# Fitting an antibody to a lipoyl-binding domain

The site on this lipoyl-binding domain-containing protein from Afipia felis mixes nonpolar side chains with acidic and basic ones, mostly on loops. A binder has to cover the greasy parts without stripping water from charged groups that it cannot pair.

Target sequence: MTDLIVQPDLWITRMLPEGIIEKWLVADGATVASDDPVVDLRIENQLRRLKSPSPGRLTIYARPNSIVEPGTVIGRVDAP

Starting antibody Fv: VH: QVQLQQSDAELVKPGASVKISCKASGYNSLLHYLHWAKQKPEQGLEWIGYILPIPGETKYNEKFKGKATLTADKSSSTAYMQLNSLTSEDSAVYFCKRAPFDHWGQGTTLTVSS VL: DIQMTQSPASLSVSVGETVTITCRASENIDNWLAWYQQKQGKSPQLLVYAASKLADGVPSRFSGSGSGTQYSLKINSLQSEDFGSYYCQHEDPTTLTFGGGTRLEIK

Computed backbone of the complex, before any changes:
Amino acid sequence: MTDLIVQPDLWITRMLPEGIIEKWLVADGATVASDDPVVDLRIENQLRRLKSPSPGRLTIYARPNSIVEPGTVIGRVDAP
Amino acid sequence: QVQLQQSDAELVKPGASVKISCKASGYNSLLHYLHWAKQKPEQGLEWIGYILPIPGETKYNEKFKGKATLTADKSSSTAYMQLNSLTSEDSAVYFCKRAPFDHWGQGTTLTVSS
Amino acid sequence: DIQMTQSPASLSVSVGETVTITCRASENIDNWLAWYQQKQGKSPQLLVYAASKLADGVPSRFSGSGSGTQYSLKINSLQSEDFGSYYCQHEDPTTLTFGGGTRLEIK
Repeated sequence: MTDLIVQPDLWITRMLPEGIIEKWLVADGATVASDDPVVDLRIENQLRRLKSPSPGRLTIYARPNSIVEPGTVIGRVDAP
Repeated sequence: QVQLQQSDAELVKPGASVKISCKASGYNSLLHYLHWAKQKPEQGLEWIGYILPIPGETKYNEKFKGKATLTADKSSSTAYMQLNSLTSEDSAVYFCKRAPFDHWGQGTTLTVSS
Repeated sequence: DIQMTQSPASLSVSVGETVTITCRASENIDNWLAWYQQKQGKSPQLLVYAASKLADGVPSRFSGSGSGTQYSLKINSLQSEDFGSYYCQHEDPTTLTFGGGTRLEIK
């Protein structure tokens, strides 16, 4: 299993302002491959597309419009 | 504003157990790793483990398996660390910390005295 | 497990001097390294993240550098408020691996 973690390098500024979940690109429970796009985040008014870190079944923890910060765990991918 | 408020200092006898709390506010604590660290007087920081309240995942430094048990009460945004079979080697300041970066609890001093 | 080796263990210096503290990782950590300052009786405070990025509010006399397995914290023109302990830490959200610390004392 692999946690889907919002990494600090998605921010350009030292202030690290809060971001949000813009939209999930796959359904909760969907089967995904490594590097499949799974979610769009809005960080510093920029759209940031995250990809699945591993193949498996995605479980979504953070709903659309949830606040994200460095280190927020927004989902998990479990190997088949 | 992010705050981690730890429980008060404890004085306990060898062989007892203690439960230290860390109450989170100002962020969604259910979706963040909460780490615990130990610091003996004039010594460095030693990682104990973490809890991620959703889905209830824990991970321990091998050195602390069997010594520490990490739990969380999701409804109160409070994490707990229980330390078992206390000896003088467990006397230290214990911190909770949100990863990553700057958010530490104030520390809880544990004194184990015979 | 990744090990962090920090040196020196202690350092006695005067106000106005420049100091360098080093941290070696047992394997490549790709700049995922933080530096913390800890005053006696207080929690650690973040100085540097991602090896070289200053945390908000940290004076520019602090700088971090390095890559791969070798990292340094430099303090130019040391001030009286800079005395205390310093720790490097491998930035991994699933572990906190600390260096052994450096005590910085007034000469």

All structures and outcomes here are computed predictions, untested by experiment. Antibody residues are labelled heavy or light and numbered sequentially along each chain; residues without a chain label belong to the target. Each mutant is compared with the reference, the best design so far.

## The heavy loops around Val73 and Pro70

The first mutant changes heavy tyrosine 33 to phenylalanine, heavy phenylalanine 101 to tyrosine and light tyrosine 49 to phenylalanine. It ranks far lower. In the reference, heavy Tyr33 hydrogen-bonds to Asp3, heavy Phe101 lies against Pro8, Leu16 and Pro70, and light Tyr49 grazes the target. Only hydroxyl groups differ, yet the mutant cannot be placed reliably, and no single edit can be blamed.

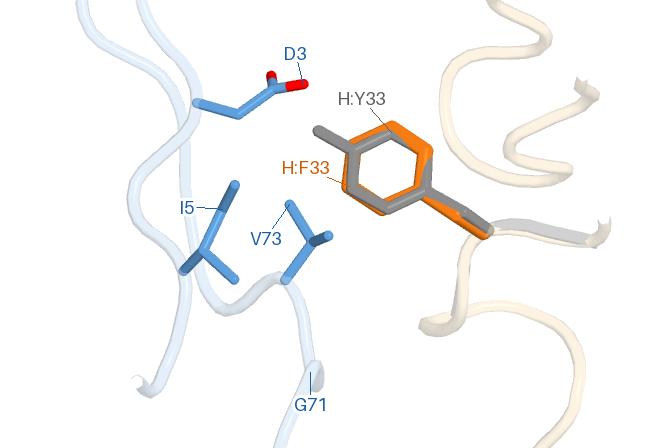
Heavy tyrosine 33 (gray) to phenylalanine (orange), overlaid on the reference pose, with target Asp3, Ile5 and Val73 in blue. These views use one predicted model apiece and draw its polar contacts as dashes; the description keeps to bonds found in a majority of the models.

Changing heavy tyrosine 33 to arginine ranks lower. Arginine forms a salt bridge with Asp3, but gives up packing on Ile5 and Val73 and sits near the like-charged Arg76. Repulsion and poorer nonpolar cover may outweigh the new ion pair.

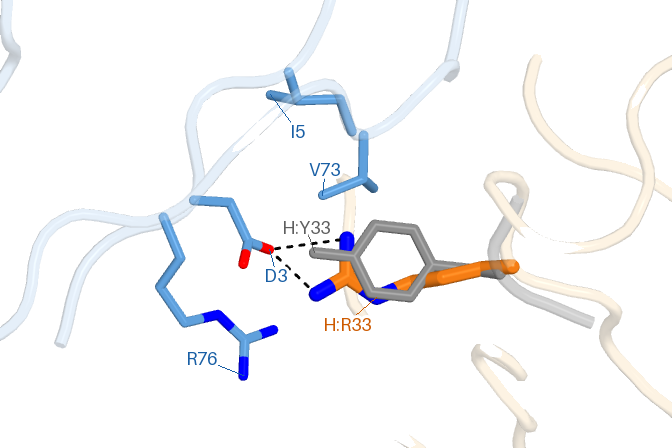
Heavy tyrosine 33 to arginine, with Asp3, Ile5, Val73 and Arg76.

Together, heavy isoleucine 54 to leucine, heavy arginine 98 to tyrosine and heavy proline 100 to isoleucine rank far lower. The original residues respectively rest on Tyr61, form a salt bridge with Glu69 and cover Pro70. Losing that bridge could matter, but the new pose is too uncertain to tell.

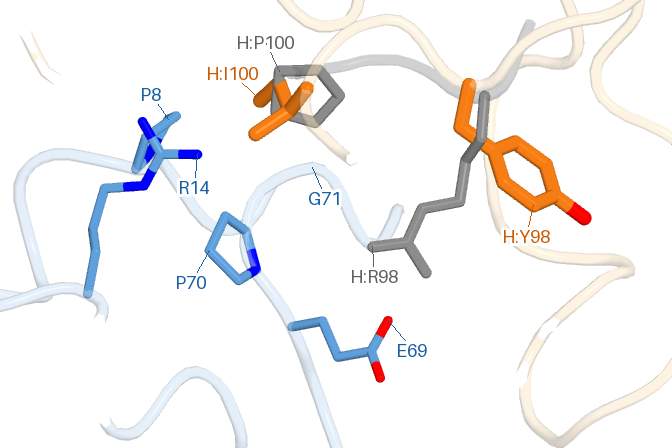
Heavy proline 100 to isoleucine and heavy arginine 98 to tyrosine, near Glu69 and Pro70.

With heavy tyrosine 33 to isoleucine, heavy proline 55 to isoleucine and light leucine 54 to glycine, the design ranks higher and becomes the reference. Heavy Ile55 meets Tyr61 as proline did. Heavy Ile33 loses the Asp3 hydrogen bond and only brushes Ile5 and Val73, while light Gly54 loses a backbone hydrogen bond to Arg14. These contacts do not explain the gain.

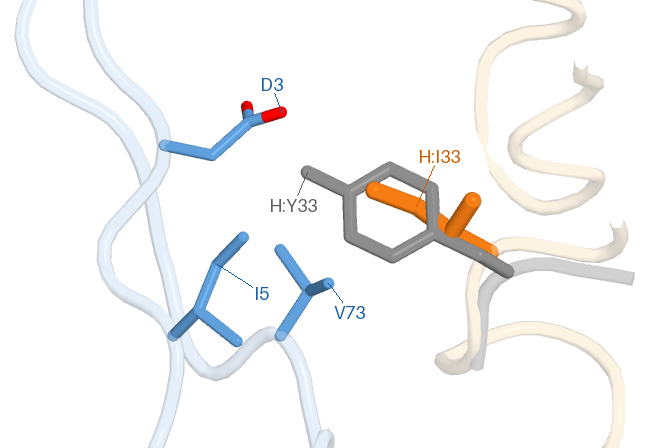
Heavy tyrosine 33 to isoleucine, beside Asp3, Ile5 and Val73.

The next mutant combines heavy leucine 31 to phenylalanine, heavy leucine 52 to histidine and light tryptophan 32 to arginine, and ranks far lower. In the reference, heavy Leu31 fits against Ala62 and Thr72, heavy Leu52 against Val73, and light Trp32 against Pro8 and Asp9. No dependable pose emerges, perhaps because these spots resist added bulk or polarity.

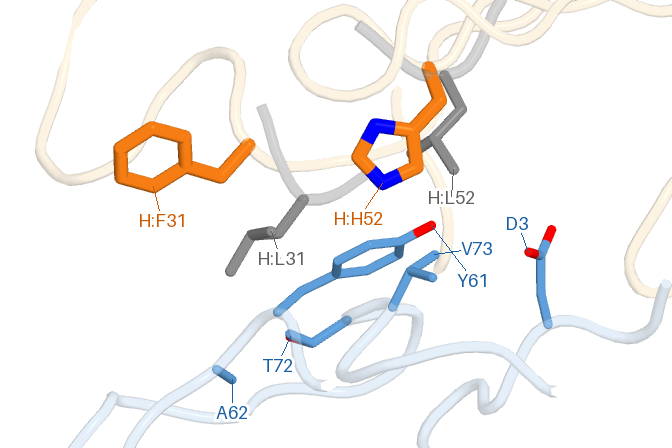
Heavy leucine 31 to phenylalanine and heavy leucine 52 to histidine, overlaid on the reference pose near Ala62, Thr72 and Val73.

Heavy leucine 31 to arginine, heavy leucine 52 to valine and heavy phenylalanine 101 to tyrosine also rank far lower as a set. The pose is unreliable, but the old arrangement would put a charge beside Ala62, a shorter side chain on Val73 and a hydroxyl near Leu16.

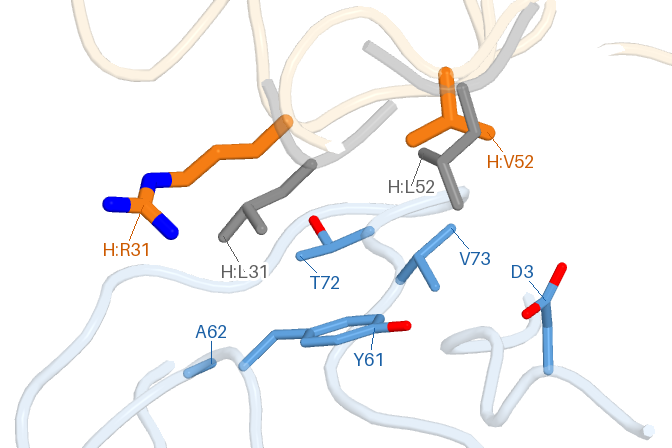
Heavy leucine 31 to arginine and heavy leucine 52 to valine, overlaid on the reference pose near Ala62, Thr72 and Val73.

## The light chain beside Arg14 and Met15

A mutant carrying heavy leucine 52 to isoleucine, light tyrosine 49 to arginine and light lysine 53 to arginine ranks far lower. Light Tyr49, a framework residue, originally skims Thr13, Arg14 and Leu16, and light Lys53 just reaches Trp11. New positive charge near Arg14 may be unwelcome, though there is no trustworthy pose to confirm it.

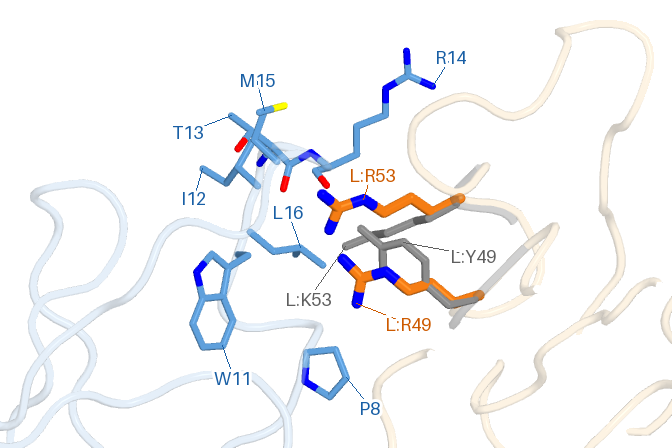
Light tyrosine 49 and light lysine 53 to arginine, overlaid on the reference pose near Trp11, Arg14 and Leu16.

On its own, light tyrosine 49 to phenylalanine ranks far lower. The ring now packs against Arg14, so the contacts offer no clear cause. The hydroxyl appears to matter despite the tyrosine's faint contact with the target.

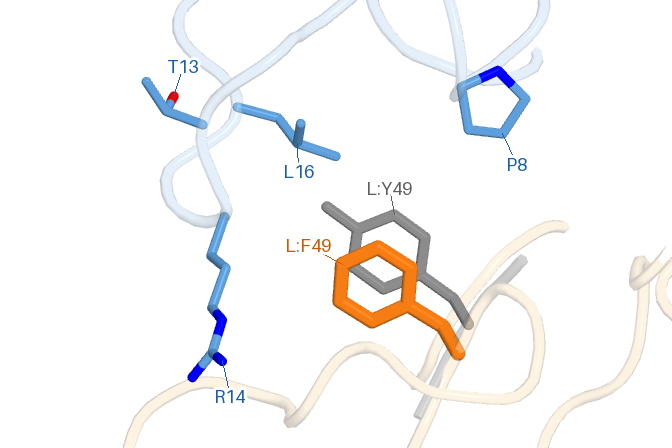
Light tyrosine 49 to phenylalanine, with Thr13, Arg14 and Leu16.

Changing light aspartate 56 to phenylalanine ranks higher, and the edit is kept. Aspartate in this CDR-L2 position scarcely reaches Arg14 and Met15, whereas phenylalanine settles on Met15. Aromatic rings pair well with methionine's polarizable side chain, which probably extends the nonpolar interface.

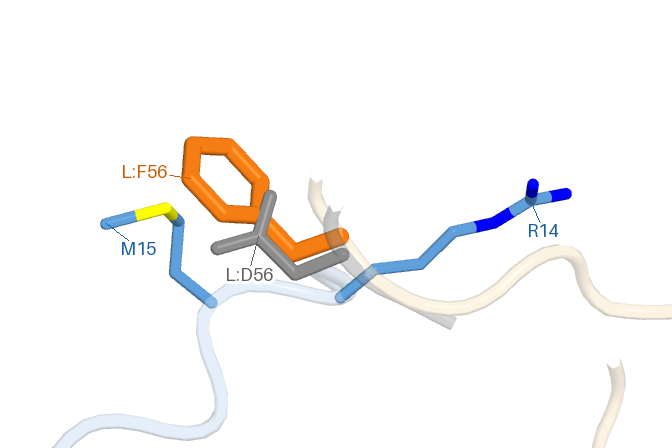
Light aspartate 56 to phenylalanine, beside Arg14 and Met15.

## The patch formed by Ile5, Tyr61 and Val73

Combining heavy leucine 52 to isoleucine, heavy isoleucine 55 to leucine and light proline 93 to glutamine ranks far lower. In the reference, heavy Leu52 covers Val73, heavy Ile55 meets Tyr61 and Arg76, and light Pro93 rests on Ile5. Altered branching or the polar glutamine could disturb this fit; the uncertain pose leaves the cause open.

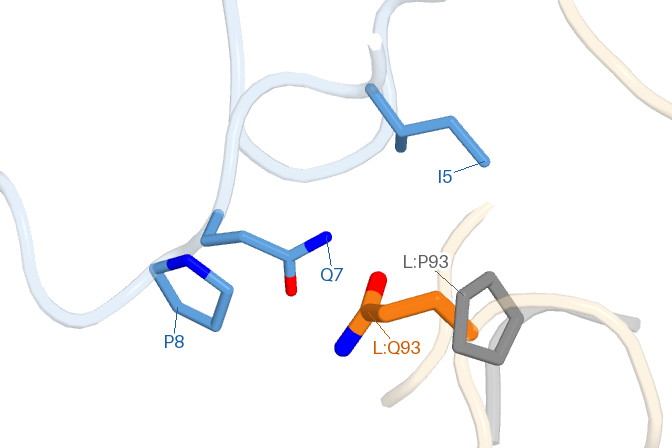
Light proline 93 to glutamine, overlaid on the reference pose near Ile5, Gln7 and Pro8.

Heavy isoleucine 33 to phenylalanine, heavy leucine 52 to phenylalanine and light glycine 54 to leucine together rank higher, and all carry forward. Both heavy positions keep Val73, while heavy Phe33 adds Ile5 and heavy Phe52 adds Tyr61. Light Leu54 restores the backbone hydrogen bond to Arg14.

Nearby, heavy Leu31 gains packing on Ala62, heavy His32 hydrogen-bonds to the Gly71 backbone, and heavy Glu57 no longer sits close to the like-charged Asp3. Broad rings plausibly span this patch better, although the edits share the credit.

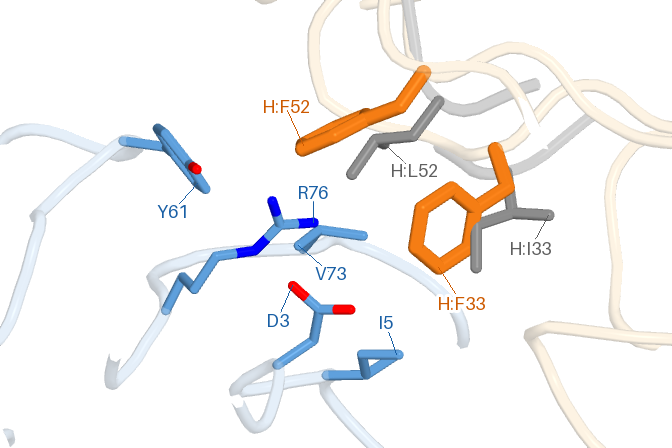
Heavy leucine 52 and heavy isoleucine 33 to phenylalanine, with Ile5, Tyr61 and Val73.

A mutant with heavy phenylalanine 52 to leucine, heavy isoleucine 55 to serine and light tyrosine 49 to phenylalanine ranks lower. Both smaller heavy residues lose their packing on Tyr61, heavy His32 lets go of Gly71, and heavy Glu57 again approaches Asp3. Uncovering Tyr61 may contribute, but the light edit has already proved costly alone.

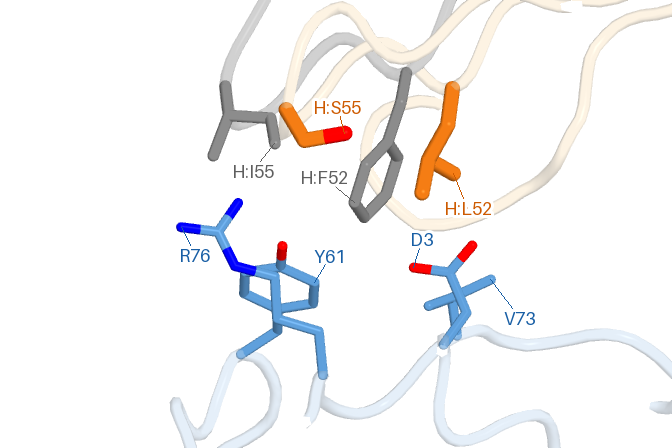
Heavy phenylalanine 52 to leucine and heavy isoleucine 55 to serine, near Tyr61, Val73 and Arg76.

## Pro8, Pro70 and their surroundings

Changing heavy isoleucine 55 to proline, heavy phenylalanine 101 to tyrosine and light tryptophan 32 to glutamate ranks far lower. No reliable complex is predicted. Glutamate would remove a broad ring from Pro8 and bring negative charge toward Asp9, though its effect is not isolated.

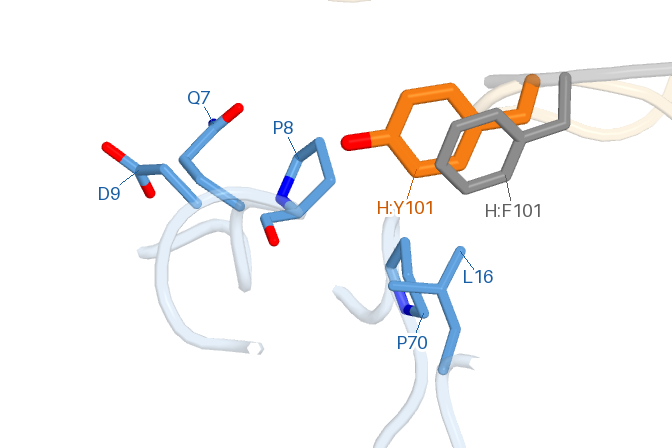
Heavy phenylalanine 101 to tyrosine, overlaid on the reference pose near Pro8, Leu16 and Pro70.

Made alone, heavy phenylalanine 101 to tyrosine ranks far lower. This CDR-H3 ring keeps Pro8 but loses Leu16 and Pro70. Elsewhere, hydrogen bonds to Gly71 and Arg14 disappear, despite some new packing. The nonpolar site seems unable to accommodate a hydroxyl, which may also have hurt earlier mutants with this edit.

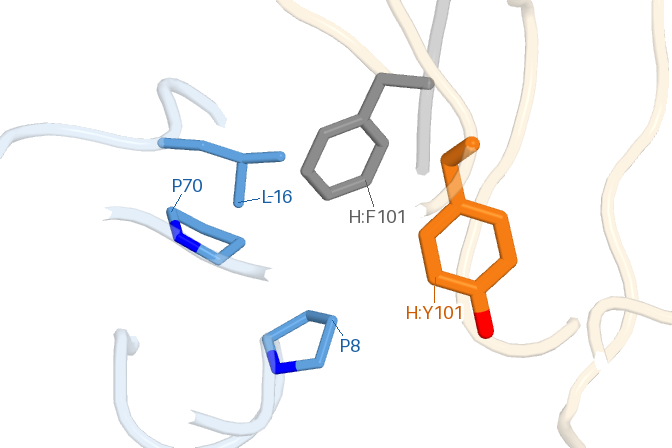
Heavy phenylalanine 101 to tyrosine, with Pro8, Leu16 and Pro70.

The combination of heavy tyrosine 27 to serine, heavy glutamate 57 to proline and light proline 93 to arginine ranks far lower. In the reference, heavy Tyr27 grazes Glu69, heavy Glu57 forms a salt bridge with Arg76, and light Pro93 covers Ile5. The mutant's placement is uncertain, but it cannot keep that bridge, and adding or removing prolines may reshape the loops.

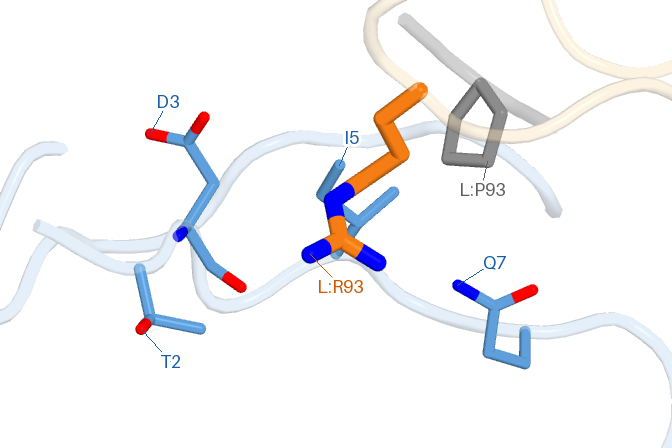
Light proline 93 to arginine, overlaid on the reference pose near Asp3, Ile5 and Gln7.

With heavy phenylalanine 33 to leucine, heavy alanine 99 to lysine and heavy phenylalanine 101 to leucine, the design ranks far lower. Heavy Leu33 retains only Val73 and heavy Leu101 only Pro70, while heavy Lys99 remains as marginal as alanine. The light chain also loses packing on Pro8 and Ile5. Leucine seems to lack the rings' reach.

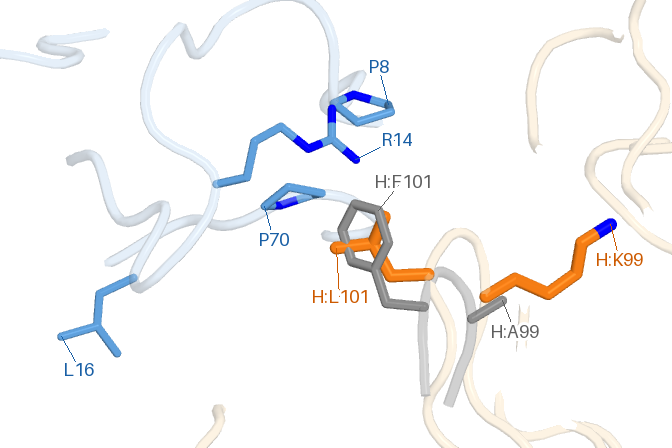
Heavy phenylalanine 101 to leucine and heavy alanine 99 to lysine, near Pro8, Leu16 and Pro70.

## The whole interface

The best design ranks far higher than the start and has a confidently predicted interface. Its net edits are heavy tyrosine 33 to phenylalanine, heavy leucine 52 to phenylalanine, heavy proline 55 to isoleucine and light aspartate 56 to phenylalanine.

Final sequences: VH: QVQLQQSDAELVKPGASVKISCKASGYNSLLHFLHWAKQKPEQGLEWIGYIFPIIGETKYNEKFKGKATLTADKSSSTAYMQLNSLTSEDSAVYFCKRAPFDHWGQGTTLTVSS VL: DIQMTQSPASLSVSVGETVTITCRASENIDNWLAWYQQKQGKSPQLLVYAASKLAFGVPSRFSGSGSGTQYSLKINSLQSEDFGSYYCQHEDPTTLTFGGGTRLEIK

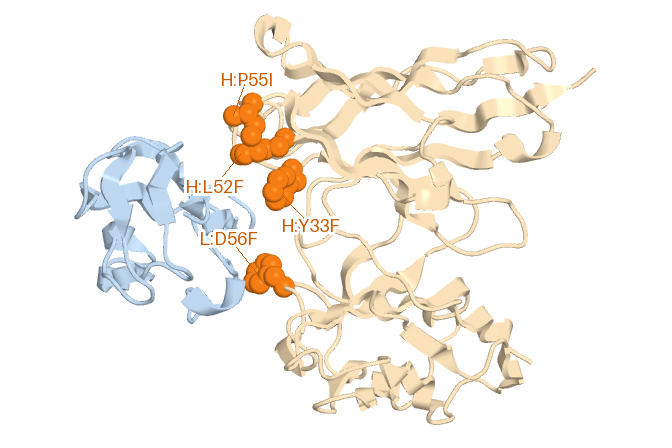
The final complex, with the target pale blue, the antibody pale orange and side chains that differ from the start as orange spheres.

The predictions favor phenylalanines on the target's nonpolar patches: heavy 33 and 52 across Ile5, Val73 and Tyr61, heavy 101 among Pro8, Leu16 and Pro70, and light 56 on Met15. Single edits support the last two directly.

Around these rings, the favored design keeps nonpolar packing from heavy Leu31, Ile54, Ile55 and Pro100 and from light Trp32 and Pro93. Heavy His32 supplies hydrogen bonds, while heavy Glu57 and heavy Arg98 pair with Arg76 and Glu69. None of these supporting positions is tested alone.

The predictions disfavor positive charge at heavy 33, a hydroxyl added to heavy Phe101 and the hydroxyl removed from light Tyr49. They also suggest, less certainly, keeping the heavy-chain rings from shrinking to leucine.